Student: The target is the nascent polypeptide-associated complex protein from Aeropyrum pernix.

Target sequence: MLPVNPRDLEKMMRRLGIKVEQLSADEARIVLGSGETMVFRSPTVIVMRAKGQPPMVYLVGDYTVEKPREETAAEITEEDVALVAEQAGVSMEEARKALEESGGDIAEAILRLKGEE

Starting minibinder: SEEEELKELLEVLDEMVQEILEGAVEESKGLYRLLLEKIKEINYENSVEGWRELAEAVGSFMKENPELVDEYMLYLFALIQFILGTLERQAARQ

Computed backbone of the complex, before any changes:
Amino acid sequence: MLPVNPRDLEKMMRRLGIKVEQLSADEARIVLGSGETMVFRSPTVIVMRAKGQPPMVYLVGDYTVEKPREETAAEITEEDVALVAEQAGVSMEEARKALEESGGDIAEAILRLKGEE
Amino acid sequence: SEEEELKELLEVLDEMVQEILEGAVEESKGLYRLLLEKIKEINYENSVEGWRELAEAVGSFMKENPELVDEYMLYLFALIQFILGTLERQAARQ
């Protein structure tokens, strides 16, 4: 009988010019037109290449959606500013500016202020 | 010809799914039985819709059951998507 086995399938796909590659990835990120980002943790990644077609990438796995960092700057609280100022030994204005430049990341703002010059 | 190649691909796909079903874990057998039914319904003249249904069936299963995804299921999905893409491009030329 001419039943299909894995080798026959590979020959058929190769005859059609199809190459499939499976990749293991630690992370995949898709930045959407809205500015949000889809974040896949440890997805299975399949790349399909076919003659006469653009390569295609399939992502299989769960994802979360993250908001753009630029928008988090609008959520900086006075409590955050005071914390940065206290920990870095700077004025409230300097702390606020550092937080704005760090997208609201307190640890980064502190490190930036302490590690500069 | 493309018509003869598509018919050959359907025969290969049907046989492949039958072999996979025989060795599939119980939780995946429902998918493969569904695929066999849909493959038999595919009419060359209306094949875009049939291939789309196959792709949706496999894709939905993989999304809902990531722990059951194996190499055969991934290759099956890729083959279906390639054929669907080819048919969609042909339809767009009309």

All structures and outcomes here are computed rather than measured, so real binding may differ.

How does predicted binding shift, if at all, with p.Leu74Val?

Tutor: It shifts upward. The starting binder has no reliable placement, whereas Val74, on its fourth helix, rests against Ile46 in a target strand. The compact hydrophobic side chain may fit well in this setting. This variant becomes the template, the best design so far and the basis for further edits.

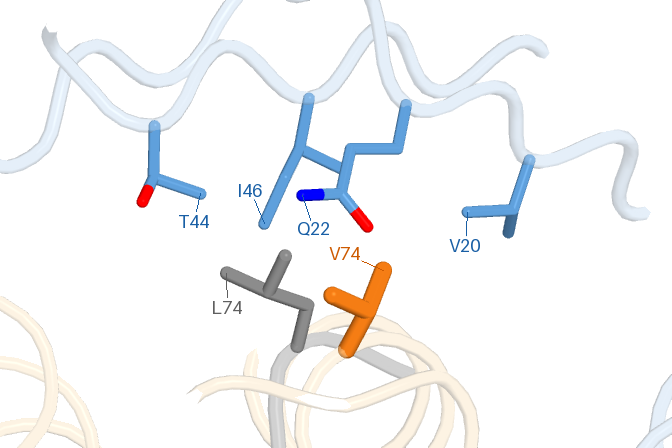
Binder edit p.Leu74Val near target Val20, Gln22, Thr44 and Ile46, with the old side chain gray, the new one orange and target residues blue. Dashes in these pictures mark polar contacts in a single prediction; a bond that most other predictions lack is treated as absent in the text.

Student: What is the expected outcome of p.Val69Lys + p.Phe82Asp?

Tutor: Diminished binding is expected. The binder's loop residue Val69 has no consistent target partner, but its Phe82 lies against target Ile18, Met48 and Ala50. Aspartate plausibly suits that nonpolar patch poorly, though the variant's placement is uncertain and neither edit is isolated.

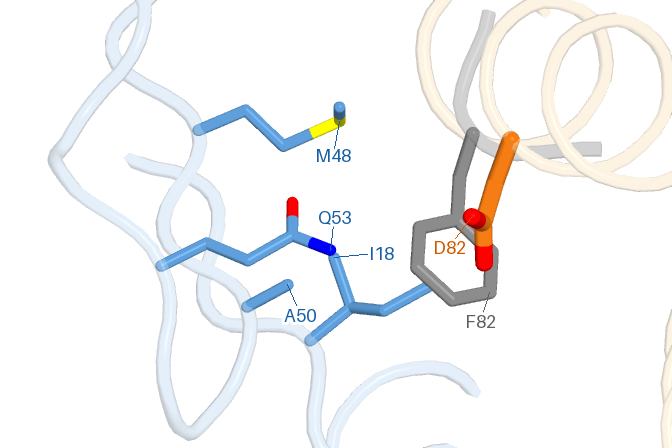
Binder edit p.Phe82Asp near target Ile18, Met48, Ala50 and Gln53.

Student: Is p.Gln81Phe predicted to give a stronger binder, a weaker one or no change?

Tutor: Essentially no change, so the template stays. Binder Gln81 leans on target Tyr58. With phenylalanine the complex cannot be placed reliably, so contacts don't explain the tie.

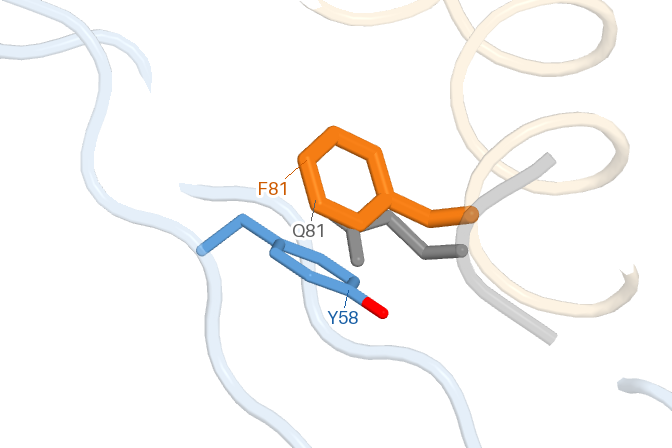
Binder edit p.Gln81Phe beside target Tyr58.

Student: How does binding shift with p.Glu71Phe + p.Phe82Gln?

Tutor: The prediction shifts downward. In the template, Glu71 meets target Pro6 and Phe82 covers the nonpolar patch; the variant has no dependable pose. Another polar replacement at 82 suggests that the ring matters, but it again comes with a second edit.

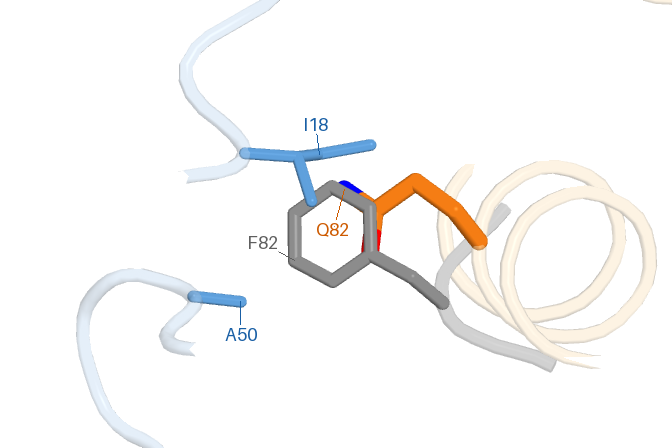
Binder edit p.Phe82Gln near target Ile18 and Ala50, with the old binder overlaid on the new pose.

Student: What should I expect from p.Met16Leu + p.Glu71Trp + p.Tyr72Val + p.Phe77Lys?

Tutor: Diminished predicted binding. The template's Met16 touches target Leu9, its Glu71 touches Pro6, and its Phe77 covers Ile46 and Tyr58. Its Tyr72 lies along target Val4, Asn5 and Pro6, hydrogen-bonding to the Val4 backbone. Valine's side chain cannot make that bond, but with an unresolved pose and four edits, none can take the blame.

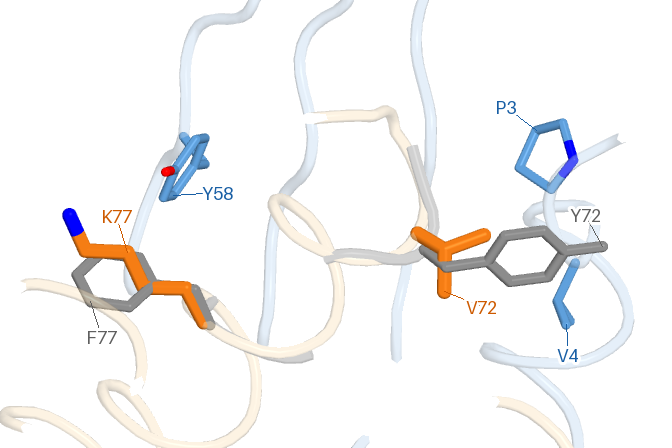
Binder edits p.Tyr72Val + p.Phe77Lys near target Pro3, Val4 and Tyr58, with the old binder overlaid on the new pose.

Student: Stronger, weaker or unchanged: where does p.Val69Asn + p.Tyr75Lys + p.Leu76Tyr + p.Ala78Val belong?

Tutor: About unchanged in the prediction, so nothing is kept. Binder Asn69 gains a hydrogen bond to target Thr44. Lys75 retains tyrosine's contacts with target Leu9 and Met13, loses Val20 and forms a salt bridge with Glu10. Tyr76 grazes target Leu9, and Val78 reaches beyond target Val20 to Met13 and Met48. The binder also moves, losing its Tyr72 bond to target Val4, so gains and losses may cancel.

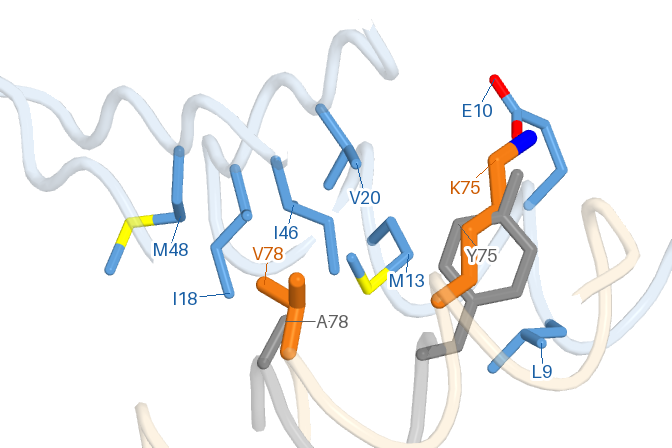
Binder edits p.Tyr75Lys + p.Ala78Val among target Leu9, Glu10, Met13, Ile18, Val20, Ile46 and Met48.

Student: Does binding shift with p.Glu19Gln?

Tutor: Predicted binding probably shifts downward. Glu19, on the binder's first helix, sits against target Val4. Glutamine keeps the size and removes the charge, but its placement is too uncertain to supply a reason.

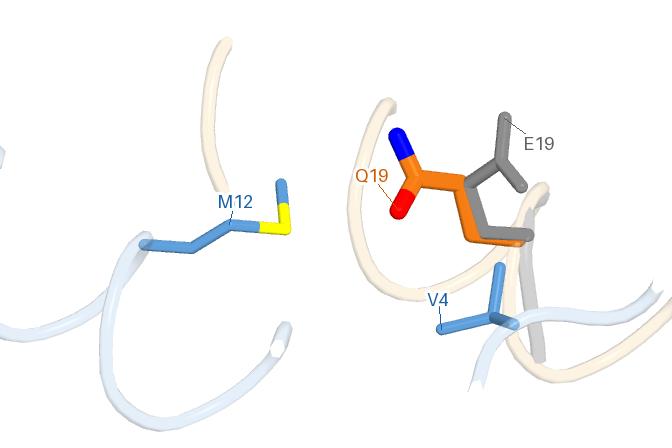
Binder edit p.Glu19Gln near target Val4 and Met12, with the old binder overlaid on the new pose.

Student: What is the expected outcome of p.Lys63Ala + p.Tyr72Pro?

Tutor: Greatly improved predicted binding, and both edits enter the template. On the binder's third helix, Ala63 still touches target Gly61 but gives up lysine's salt bridge with Asp62. Pro72 loses tyrosine's hydrogen bond and nestles against target Val4 and Leu9. Proline is often tolerated near a helix's beginning, as here, and its rigid ring may suit those nonpolar partners. Binder Glu8 and Glu15 also gain contacts with target Leu16 and Met12, respectively.

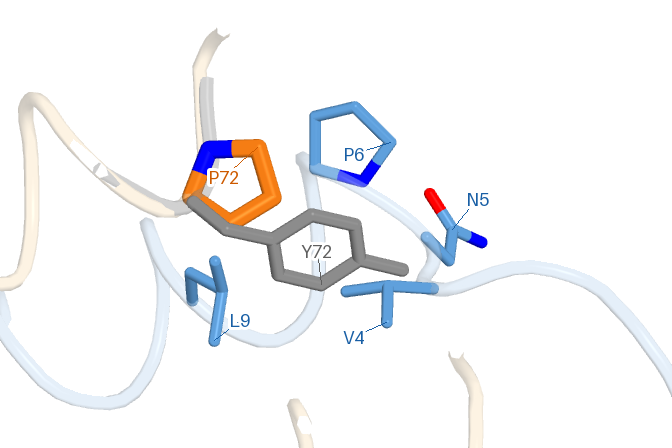
Binder edit p.Tyr72Pro near target Val4, Asn5, Pro6 and Leu9.

Student: How would you sort p.Phe77Asp: stronger, weaker or no change?

Tutor: No real change is predicted, and the template keeps Phe77. That ring spans target Ile46, Tyr58 and Val60, while aspartate contacts only Tyr58 but hydrogen-bonds to it. The bond, along with a new one from binder Tyr75 to target Gln22, may offset the lost packing.

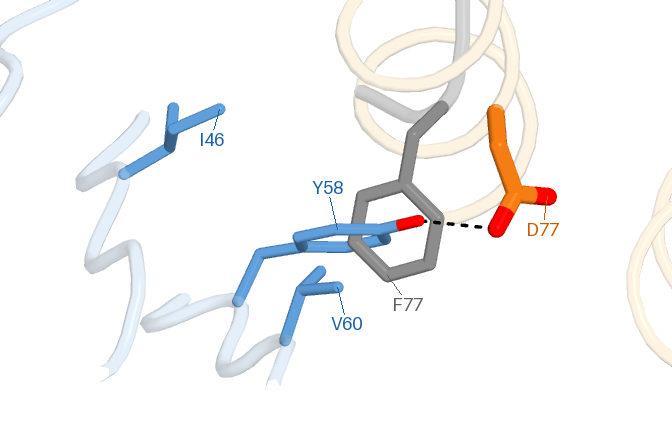
Binder edit p.Phe77Asp near target Ile46, Tyr58 and Val60.

Student: Which way, if either, does p.Glu19Ala move binding?

Tutor: Sharply downward, by prediction. Binder Glu19 lies against target Leu9 and Met12, close to the similarly charged Asp8. Alanine touches target Val4 instead, and the binder repositions. Reaching the target helix may matter more than relieving repulsion, though the glutamine trial hints that length alone is insufficient.

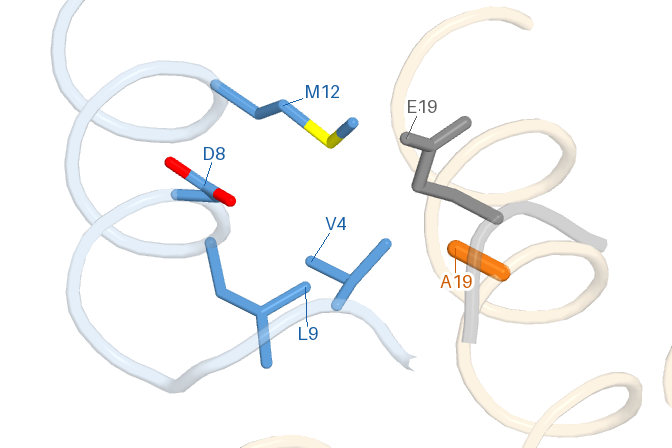
Binder edit p.Glu19Ala near target Val4, Asp8, Leu9 and Met12.

Student: What is expected of p.Pro72Glu + p.Leu79Phe?

Tutor: Greatly diminished binding is expected. Where binder Pro72 fits against target Val4 and Leu9, glutamate only brushes Arg7 and Leu9. Binder Phe79 keeps leucine's contact with target Met13 and adds Leu16, but the pose changes and the binder's first helix loses contacts with Leu16. Either the lost proline or the added bulk could be responsible.

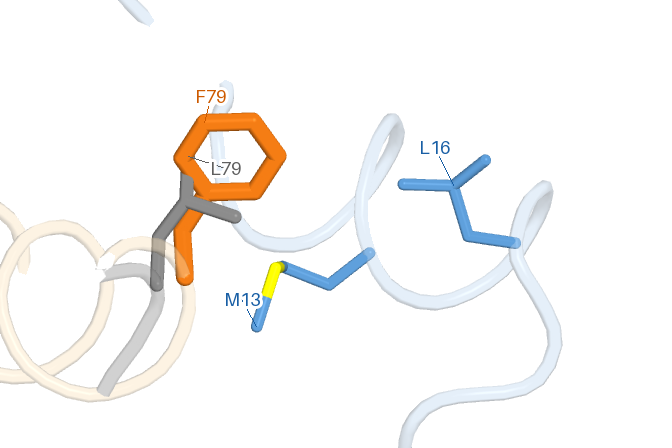
Binder edit p.Leu79Phe beside target Met13 and Leu16.

Student: Is p.Ala63Lys stronger, weaker or unchanged?

Tutor: Much weaker in the prediction. Binder Ala63 touches target Gly61, and restoring lysine leaves the placement unreliable. Alanine therefore helps this particular template, although that small contact hardly explains why.

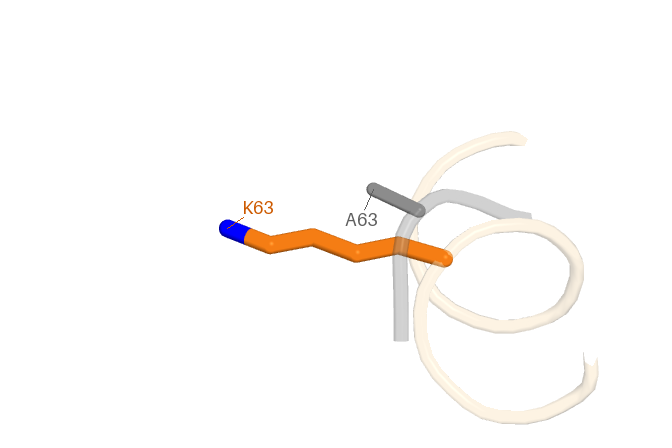
Binder edit p.Ala63Lys, with the old binder overlaid on the new pose and no target residue near enough to draw.

Student: How does binding shift with p.Glu22Val?

Tutor: Predicted binding falls steeply. Binder Glu22 skims target Met1, and valine makes fuller contact there. However, binder Glu8, Leu9 and Val12 all lose touch with target Leu16. Gripping the target's tip may draw the binder's first helix away from a more useful surface.

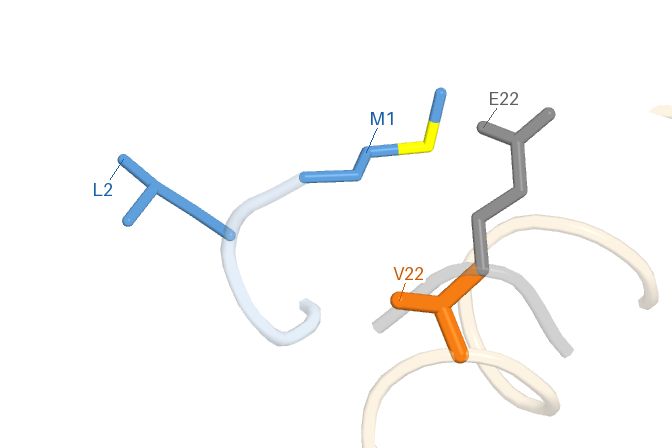
Binder edit p.Glu22Val near target Met1 and Leu2, with the old binder overlaid on the new pose.

Student: What is the expected outcome of p.Leu9Tyr + p.Ala63Lys + p.Val74Leu + p.Phe77Asp?

Tutor: Greatly improved predicted binding, and all four join the template. Binder Tyr9 keeps leucine's contact with target Leu16, while Lys63 leaves target Gly61 and has no consistent partner. Leu74 meets target Thr44 and Tyr58 in place of Ile46, and Asp77 again exchanges broad packing for a hydrogen bond to target Tyr58. Alone, Lys63 does far worse and Asp77 is neutral, and Leu74 loses to valine in the starting design. The effects appear to depend on one another, and Tyr9 is not tested separately.

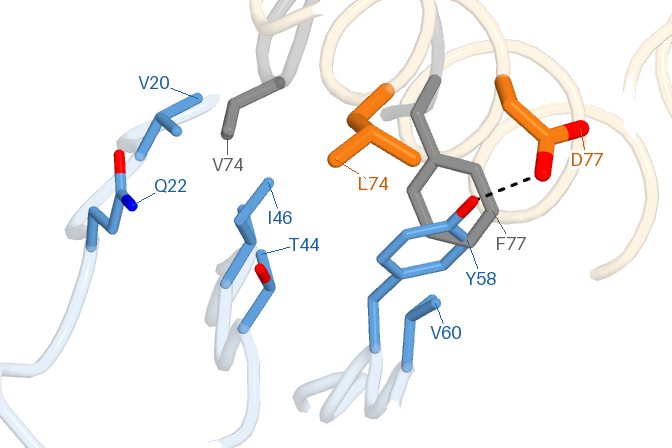
Binder edits p.Val74Leu + p.Phe77Asp among target Val20, Gln22, Thr44, Ile46, Tyr58 and Val60.

Student: Does p.Ile20Phe + p.Tyr75Lys count as stronger, weaker or unchanged?

Tutor: Weaker, as modelled. Binder Phe20 touches target Val4 and Leu9, just as isoleucine does. Binder Tyr75 spans target Leu9, Glu10, Met13, Val20 and Ile46, with hydrogen bonds to Glu10 and Gln22, whereas lysine retains only Leu9. That loss is a plausible cause, but it is not isolated, and the earlier combination with a salt-bridging Lys75 breaks even.

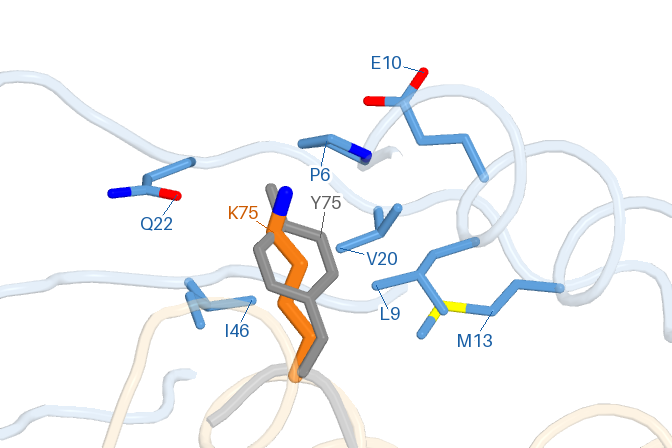
Binder edit p.Tyr75Lys among target Pro6, Leu9, Glu10, Met13, Val20, Gln22 and Ile46.

Student: Which design is best overall?

Tutor: The current template, which amounts to p.Leu9Tyr + p.Tyr72Pro + p.Phe77Asp, since positions 63 and 74 are back to their starting residues. It has a confidently modelled interface and far better predicted binding than the start.

Final sequence: SEEEELKEYLEVLDEMVQEILEGAVEESKGLYRLLLEKIKEINYENSVEGWRELAEAVGSFMKENPELVDEPMLYLDALIQFILGTLERQAARQ

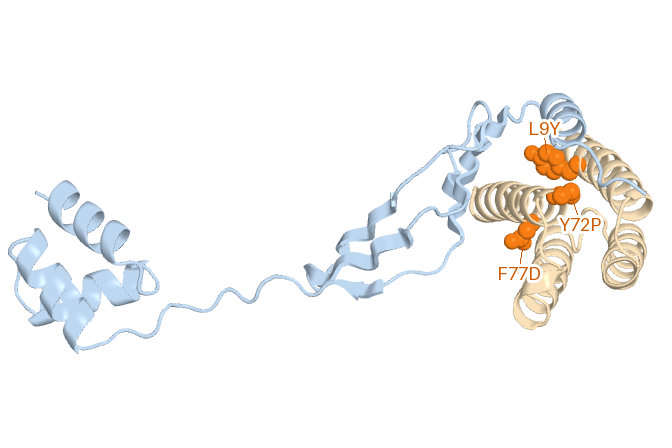
The final complex, with the target pale blue, the binder pale orange and side chains that differ from the start as orange spheres.

Student: What does this target want from a binder?

Tutor: The predictions favor two helices presenting a largely hydrophobic face. On the binder's fourth helix, they favor compact Pro72 against target Val4, and Tyr75 bridging the target's helix and strands with packing and hydrogen bonds. Aromatic Phe82 covers target Ile18, Met48, Ala50 and Met56. Position 74 takes valine or leucine depending on context, and 77 can meet target Tyr58 with either a ring or a hydrogen-bonding aspartate.

On the binder's first helix, they favor Tyr9, Val12, Met16 and Ile20 along the nonpolar strip from target Leu16 to Val4. Binder Glu15 pairs with target Arg15, and Glu19 reaches target Met12.

The predictions argue against trimming binder Glu19 to alanine or replacing Glu22 with valine. From combined edits only, they also disfavor polar residues at 82, and glutamate at 72 together with phenylalanine at 79. They favor judging each edit in its setting, because a new local contact can come with losses elsewhere.